# Editing a nanobody against a Duganella DUF4844 protein

The target is a DUF4844 domain-containing protein from Duganella.

Target sequence: MNYDPLVEVIDAPIEIDESTVTKLHILKMVEKFGSLPGENTAEEKQRLSTVLNDLLGRLIDGVQANPSKLWVLAEFQRSLCLVENEDTEGREHFGAELESIMDVLRIESSDGLLAAYLGGI

Starting nanobody, numbered sequentially along the chain: QVQLQESGGGTVQPGGSLKLSCSAAPELLSGDYVMGWFRQAPGQEREFVAGILWGDGWTYYADSVKGRFTISRDNAMNAVYLQMNSVKAEDTAVYYCAALGIEGLRGGGENPDYWGQGTQVTVSS

Computed backbone of the complex, before any changes:
Amino acid sequence: MNYDPLVEVIDAPIEIDESTVTKLHILKMVEKFGSLPGENTAEEKQRLSTVLNDLLGRLIDGVQANPSKLWVLAEFQRSLCLVENEDTEGREHFGAELESIMDVLRIESSDGLLAAYLGGI
Amino acid sequence: QVQLQESGGGTVQPGGSLKLSCSAAPELLSGDYVMGWFRQAPGQEREFVAGILWGDGWTYYADSVKGRFTISRDNAMNAVYLQMNSVKAEDTAVYYCAALGIEGLRGGGENPDYWGQGTQVTVSS
């Protein structure tokens, strides 16, 4: 039986205002993963960007109706499942982007969710 | 109707510094606008560089320029500045000042509500 790290998340309300959604739009618009190390990283950058931008789109569409930490981290989990097998640098950069989203949403901790999927980063 | 006026472009050596300026006239009407910079190199899509959310001063940077470029604003002048340090050949582009409201942001920045004519930055030895 597979363990679901989401069960460890302690839900809390989050405060969503007009600037919150605007900041999520800015995060979606910017080029991401531009500093991945190594040669021939264009495919990895595109793959990670697609996953992250889809997450941001889902948050933009739903966070005002669902202003809850658990709802947000459940959306994170859907994306984390897609990147958990990326190499160490890809996972570290993806985790940093998720932390930026958490900062915008004023979520202080993922209650272990990020570590469960991104591991010994 | 807002007009954006860029200045400060030019030629700079790799590792050097350059400061771009952009002012809006008349001033922007609301604090939920993002004012900032895009750039476009030959044969490339226009890309976001840096922006500042006018109402609270929150800033964000494209990953490729973090730590090298700094955006700032002057509320009295209705202006933003882009300090470009440690420039690289890859920074060569036309730099466009832009202002985006929520509708422009929902469109992914492809159609800013307002943007200028651009100013060329060339990094060459």

All structures and binding outcomes here are computed predictions, and none comes from an experiment.

## Mutant 1

What do V34→E in the binder's CDR1 and G108→M in its CDR3 do to the starting design?

Result: Predicted binding is about the same, so the starting sequence remains the working design. V34 rests against target I26, whereas glutamate finds no lasting partner. M108 packs against target M29, which glycine only grazed, but binder F38 and F48 lose that methionine. Gains and losses may cancel.

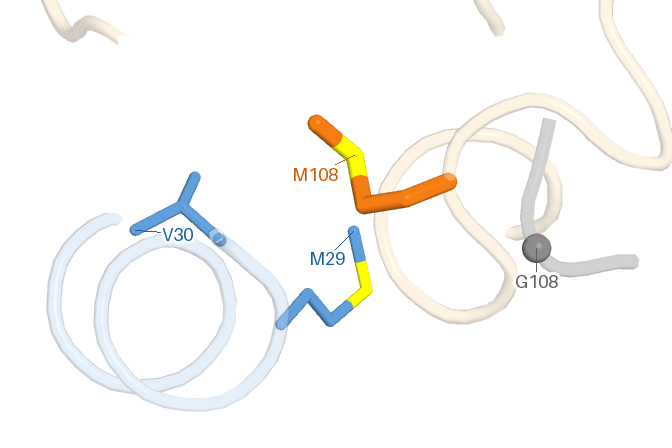
G108→M near target M29 and V30, with the old binder laid onto the new pose, the old side chain gray, the new one orange and target residues blue. Throughout, dashed lines are the polar contacts of just the one model drawn; the text goes by what most predictions agree on, which may be fewer bonds.

## Mutant 2

How does the binder fare with V34→A and, in CDR3, L105→F?

Result: It is predicted to bind about as well, and neither edit is kept. Alanine only brushes target I26. F105 retains leucine's packing against target H25 and M29 but gives up T22. Binder I102 gains target E18, while framework D63 loses its hydrogen bonds to target G34 and S35, which suggests those bonds are dispensable.

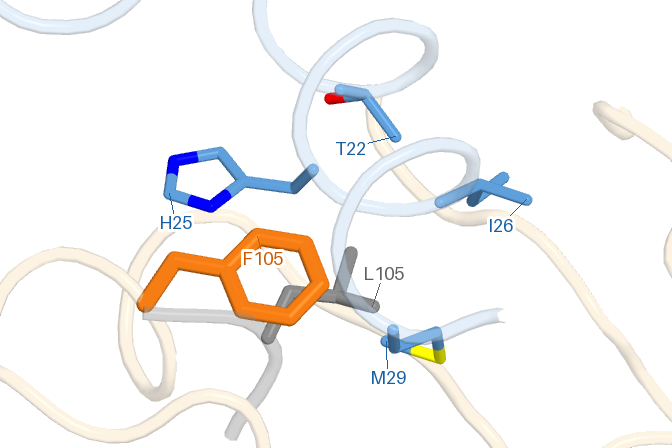
L105→F with target T22, H25, I26 and M29.

## Mutant 3

What follows from D32→Y in CDR1 and W58→Q in CDR2?

Result: The mutant is predicted to bind worse and is set aside. W58 lies across target K23, I26, L27 and V104, a largely nonpolar patch that suits a broad ring. Glutamine holds none of them, and the binder docks differently, with position 32 skimming target V30 instead of E18 and T22. Losing tryptophan is the likelier cause, though the edits are not separated.

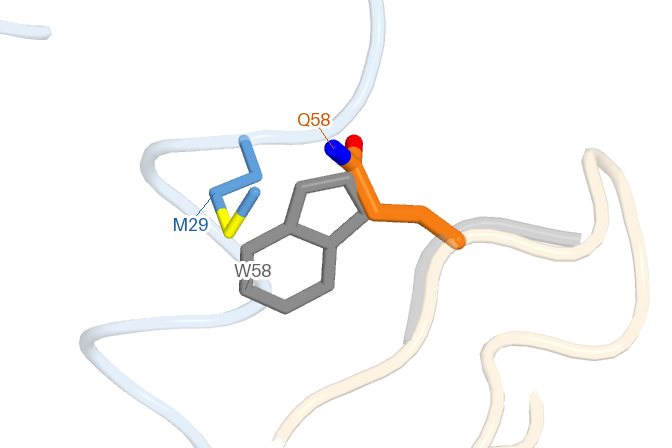
W58→Q and target M29, with the old binder laid onto the new pose.

## Mutant 4

Does binding change with D56→Q in CDR2 and L100→V in CDR3?

Result: Predicted binding is worse, so the working design stands. D56 forms a salt bridge with target K23, which neutral glutamine cannot reproduce. The binder adopts another pose, where Q56 grazes target E31 and V100 meets target I26, replacing leucine's slight touch on M29. The charge pair may help orient the binder.

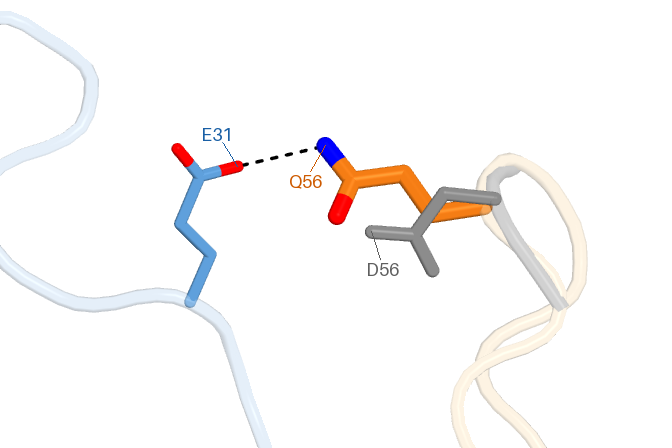
D56→Q and target E31, with the old binder superimposed on the new pose.

## Mutant 5

What happens when CDR3 receives R106→L and E110→Y?

Result: This mutant is predicted to bind better and becomes the working design. R106 lay against target H25, whereas L106 settles on nonpolar V21. E110 had no stable partner, but Y110 hydrogen-bonds to target H25 and packs against H25 and M29. Better coverage of this helix plausibly outweighs the loss of binder F38's contact with M29 and binder Y60's hydrogen bond to target E97. Neither edit can be credited alone.

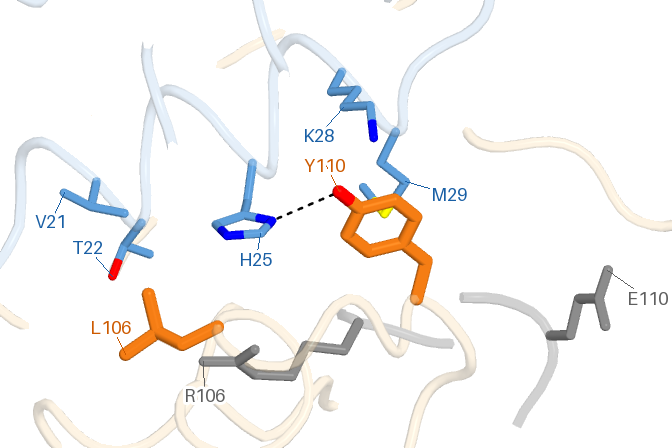
R106→L and E110→Y with target V21, T22, H25, K28 and M29, the old binder laid onto the new pose.

## Mutant 6

How do the CDR2 edits D56→E and W58→Y affect binding?

Result: The pair is predicted to bind far worse and is dropped. E56 preserves the salt bridge to target K23. Y58 still reaches target K23 and V104 but loses I26 and L27. The smaller ring probably covers too little of the hydrophobic patch, although the longer acid may also fit poorly despite keeping its charge.

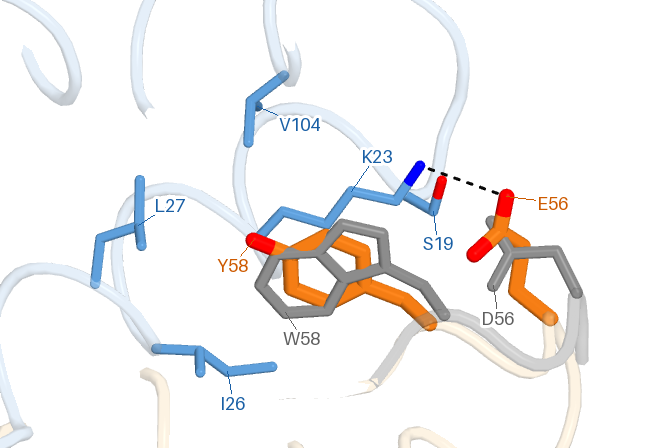
W58→Y and D56→E with target S19, K23, I26, L27 and V104.

## Mutant 7

What is the effect of L106→F together with Y110→R?

Result: Worse binding is predicted, and the binder keeps L106 and Y110. F106 extends from target V21 to T22 and H25, while neighbouring binder L105 loses T22. R110 packs against target M29 and hydrogen-bonds to its backbone, but lacks tyrosine's hold on H25. Crowding at 106 or the missing ring at 110 could be responsible.

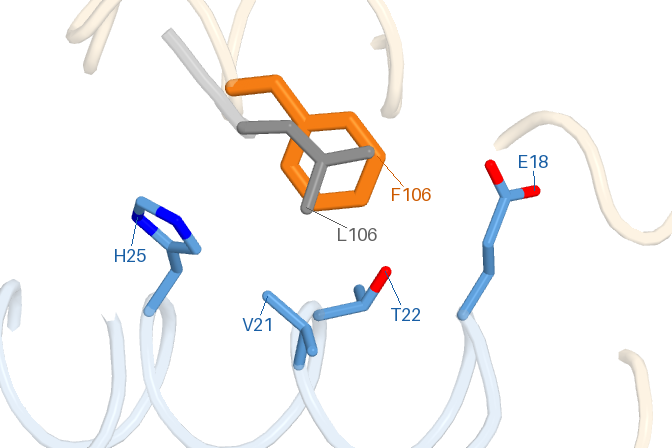
L106→F with target E18, V21, T22 and H25.

## Mutant 8

Where does combining D56→E with Y110→Q lead?

Result: The mutant is predicted to bind far worse, and both edits are discarded. In the working design, D56 pairs with target K23 and Y110 covers target H25 and M29. The mutant cannot be placed reliably on the target, so its contacts offer no explanation. D56→E also appears in mutant 6, which casts suspicion on it without isolating it.

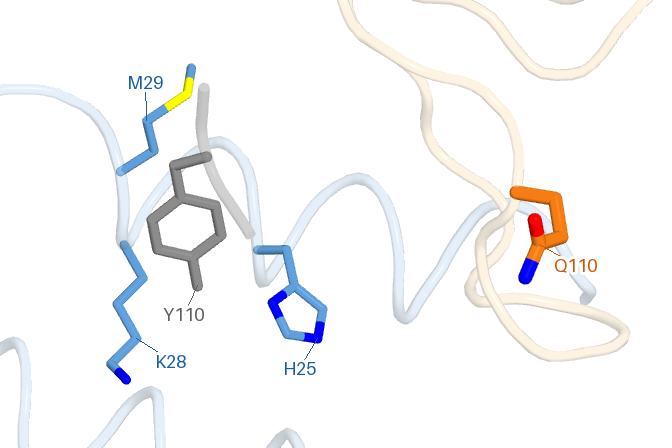
Y110→Q with target H25, K28 and M29, the mutant laid onto the earlier design's pose.

## Mutant 9

How does a binder with V34→Y and Y110→F compare?

Result: Predicted binding barely changes, and the working design stays. Y34 contacts target I26 as valine did. F110, lacking the hydroxyl, leaves target H25 and lies against M29 and V30. Other contacts reshuffle: binder L106 picks up H25, and binder L105 gains M29 as F48 and L100 lose it. The ring at 110 may matter more than its hydrogen bond.

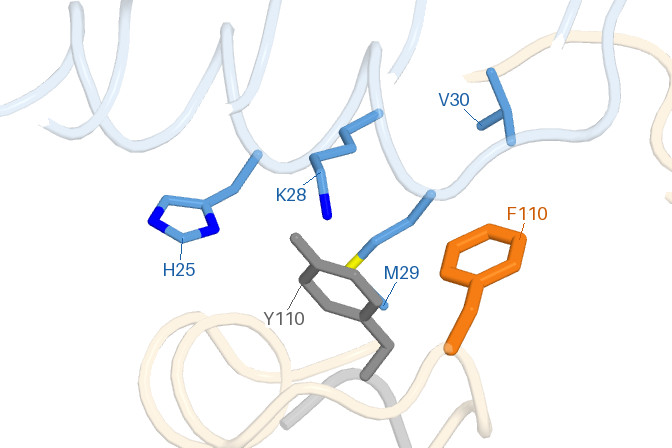
Y110→F with target H25, K28, M29 and V30.

## Mutant 10

What comes of I102→L and L106→P in CDR3?

Result: This version is predicted to bind worse and is not kept. Position 102 meets target T22 with either side chain. Proline, however, gives up leucine's packing against target V21 and only brushes H25, while binder L53, Y60 and L100 also lose packing. Proline's short reach and constrained backbone may be to blame, and a new salt bridge from binder K66 to target E97 apparently does not compensate.

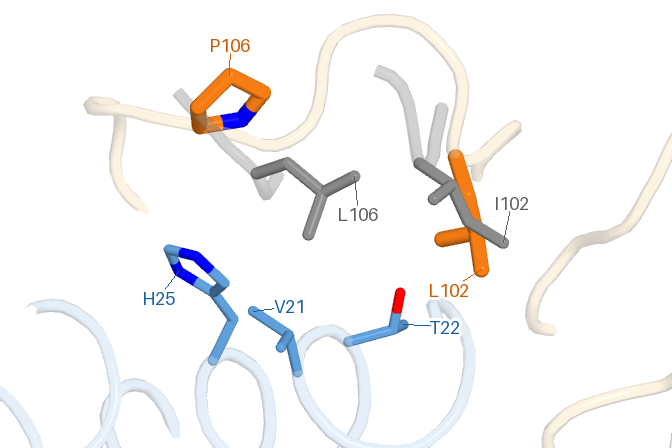
L106→P and I102→L with target V21, T22 and H25.

## Mutant 11

What do D56→W and Y60→V in CDR2 bring?

Result: The mutant is predicted to bind worse, leaving the working design in place. W56 packs against target K23, D103 and V104 but cannot form the salt bridge. V60 meets target M29 in place of tyrosine's I26, L27 and V30. The pose shifts, and binder D32 now pairs with K23. The rearranged contacts seem a poor substitute for the original CDR2 fit.

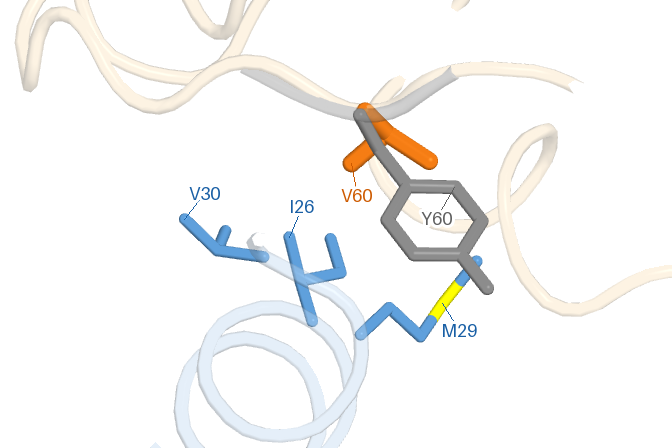
Y60→V with target I26, M29 and V30, the old binder laid onto the new pose.

## Mutant 12

How does the binder respond to D56→S and G108→A?

Result: Far worse binding is predicted, and neither edit survives. Serine loses the salt bridge to target K23 and, in a different pose, merely grazes target M29. A108 skims the target's K23 and R106, where glycine had brushed H25. This again fits a role for D56 in orienting the binder, though alanine could also disturb CDR3.

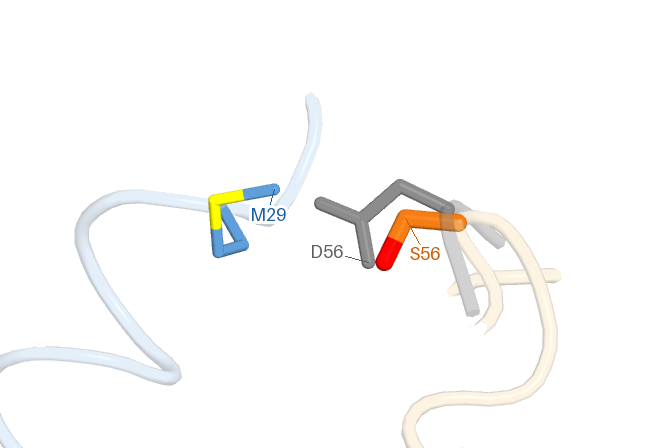
D56→S and target M29, with the old binder superimposed on the new pose.

## Mutant 13

What happens with G55→S in CDR2 and P112→Y in CDR3?

Result: The mutant is predicted to bind better, and both edits join the working design. Position 55 has no steady contact before or after. Y112 packs against target M29, where proline had no lasting partner. Binder L105 also gains M29 and binder Y110 gains target K28, while binder F48 leaves M29 and I102 leaves target T22. Binder E47 no longer sits close to like-charged target E31. Enclosing the methionine with CDR3 is a plausible source of the gain, but S55 may contribute indirectly.

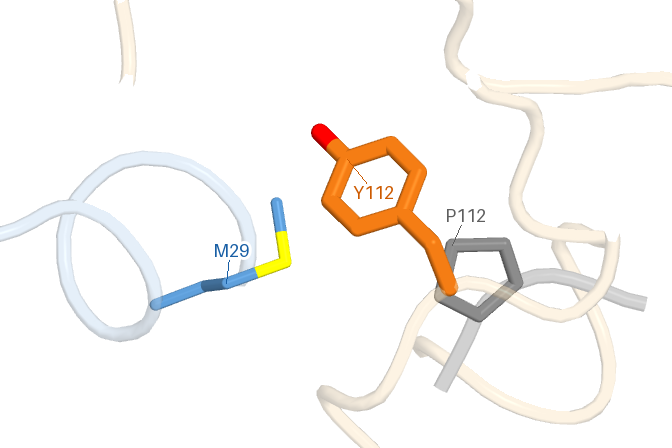
P112→Y with target M29.

## Mutant 14

What is the outcome of L100→I and L105→V in CDR3?

Result: Predicted binding is worse, so both leucines stay. I100 loses the packing against target M29. L105 lay against target H25, I26 and M29, with a backbone hydrogen bond to H25, whereas valine only grazes T22, H25 and I26. Both replacements branch close to the backbone, and together they may fit the helix less well.

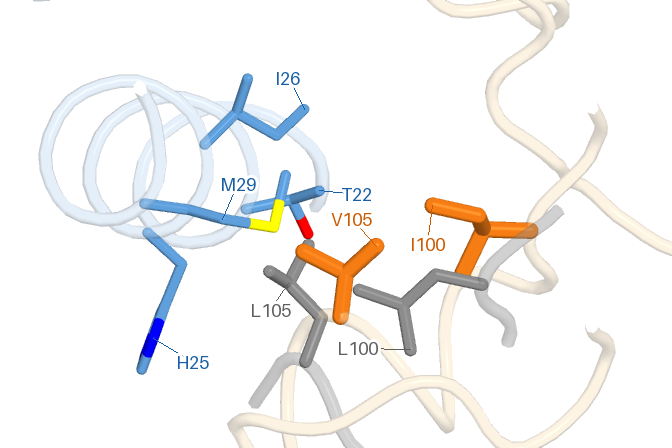
L105→V and L100→I with target T22, H25, I26 and M29.

## Mutant 15

What if L105→V is paired with L29→D in the binder's CDR1?

Result: This mutant is predicted to bind about equally well and is not adopted. Binder position 29 has no stable contact in either form. V105 retains packing against target H25 and M29, though not I26 or the backbone hydrogen bond, and binder Y110 lets go of H25. Valine thus seems tolerable here, pointing to L100→I or the combination as the trouble in mutant 14.

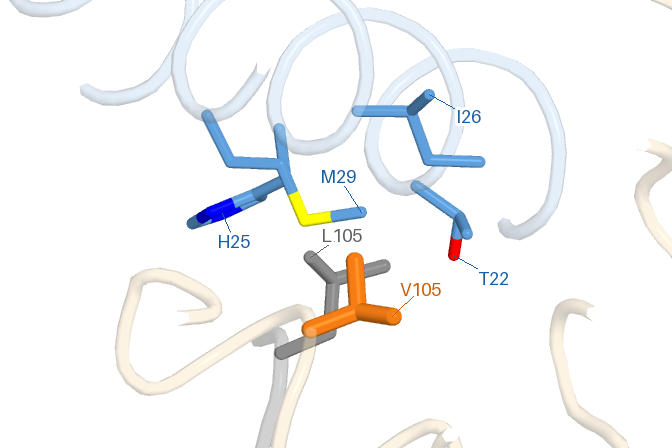
L105→V with target T22, H25, I26 and M29.

## Mutant 16

How do the CDR1 edits G31→S and M35→V affect binding?

Result: The prediction is essentially unchanged, and the working design is retained. Neither position makes steady contact with the target before or after, which probably explains the lack of effect.

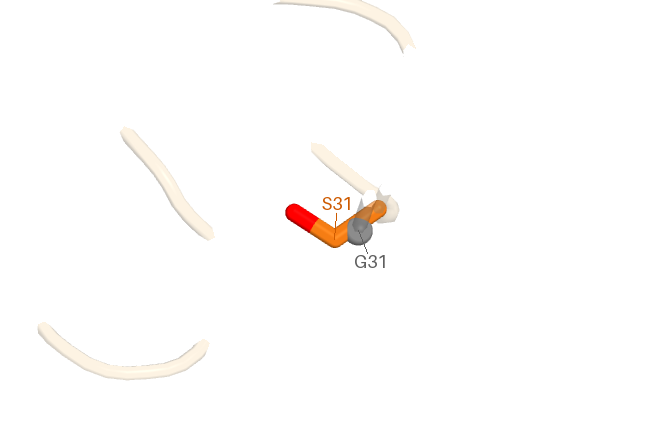
G31→S, with no target residue close enough to be drawn.

## What this target wants from a binder

The best design overall is mutant 13, which carries G55→S, R106→L, E110→Y and P112→Y. It is predicted to bind far better than the starting nanobody, and its interface is modelled with confidence.

Final sequence: QVQLQESGGGTVQPGGSLKLSCSAAPELLSGDYVMGWFRQAPGQEREFVAGILWSDGWTYYADSVKGRFTISRDNAMNAVYLQMNSVKAEDTAVYYCAALGIEGLLGGGYNYDYWGQGTQVTVSS

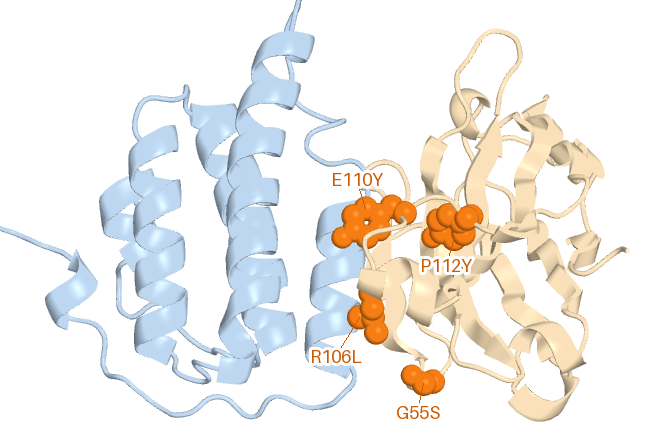
The final complex, with the target pale blue, the binder pale orange and side chains that differ from the start as orange spheres.

The predictions favor nonpolar and aromatic coverage of the target's helical stretch from V21 to M29, together with a salt bridge to K23. In CDR2, that means aspartate at 56 for the salt bridge and tryptophan at 58 across target K23, I26, L27 and V104. Around them, binder L53 meets target T22 and K23, V34 meets I26, and F48 and Y60 meet V30.

In CDR3, they favor leucines at 100 and 105 against target M29, leucine at 106 against V21 and T22, and aromatic rings at 110 and 112 around M29, with Y110 also reaching H25 and K28. Binder positions 34 and 105 appear to allow some variety, and phenylalanine seems tolerated at 110.

The predictions argue against replacing D56, even with glutamate, shrinking W58 or Y60, shortening or rebranching L100, placing proline or phenylalanine at 106, and putting a flexible polar side chain at 110. Because every mutant carries paired edits, these preferences for individual positions remain inferences.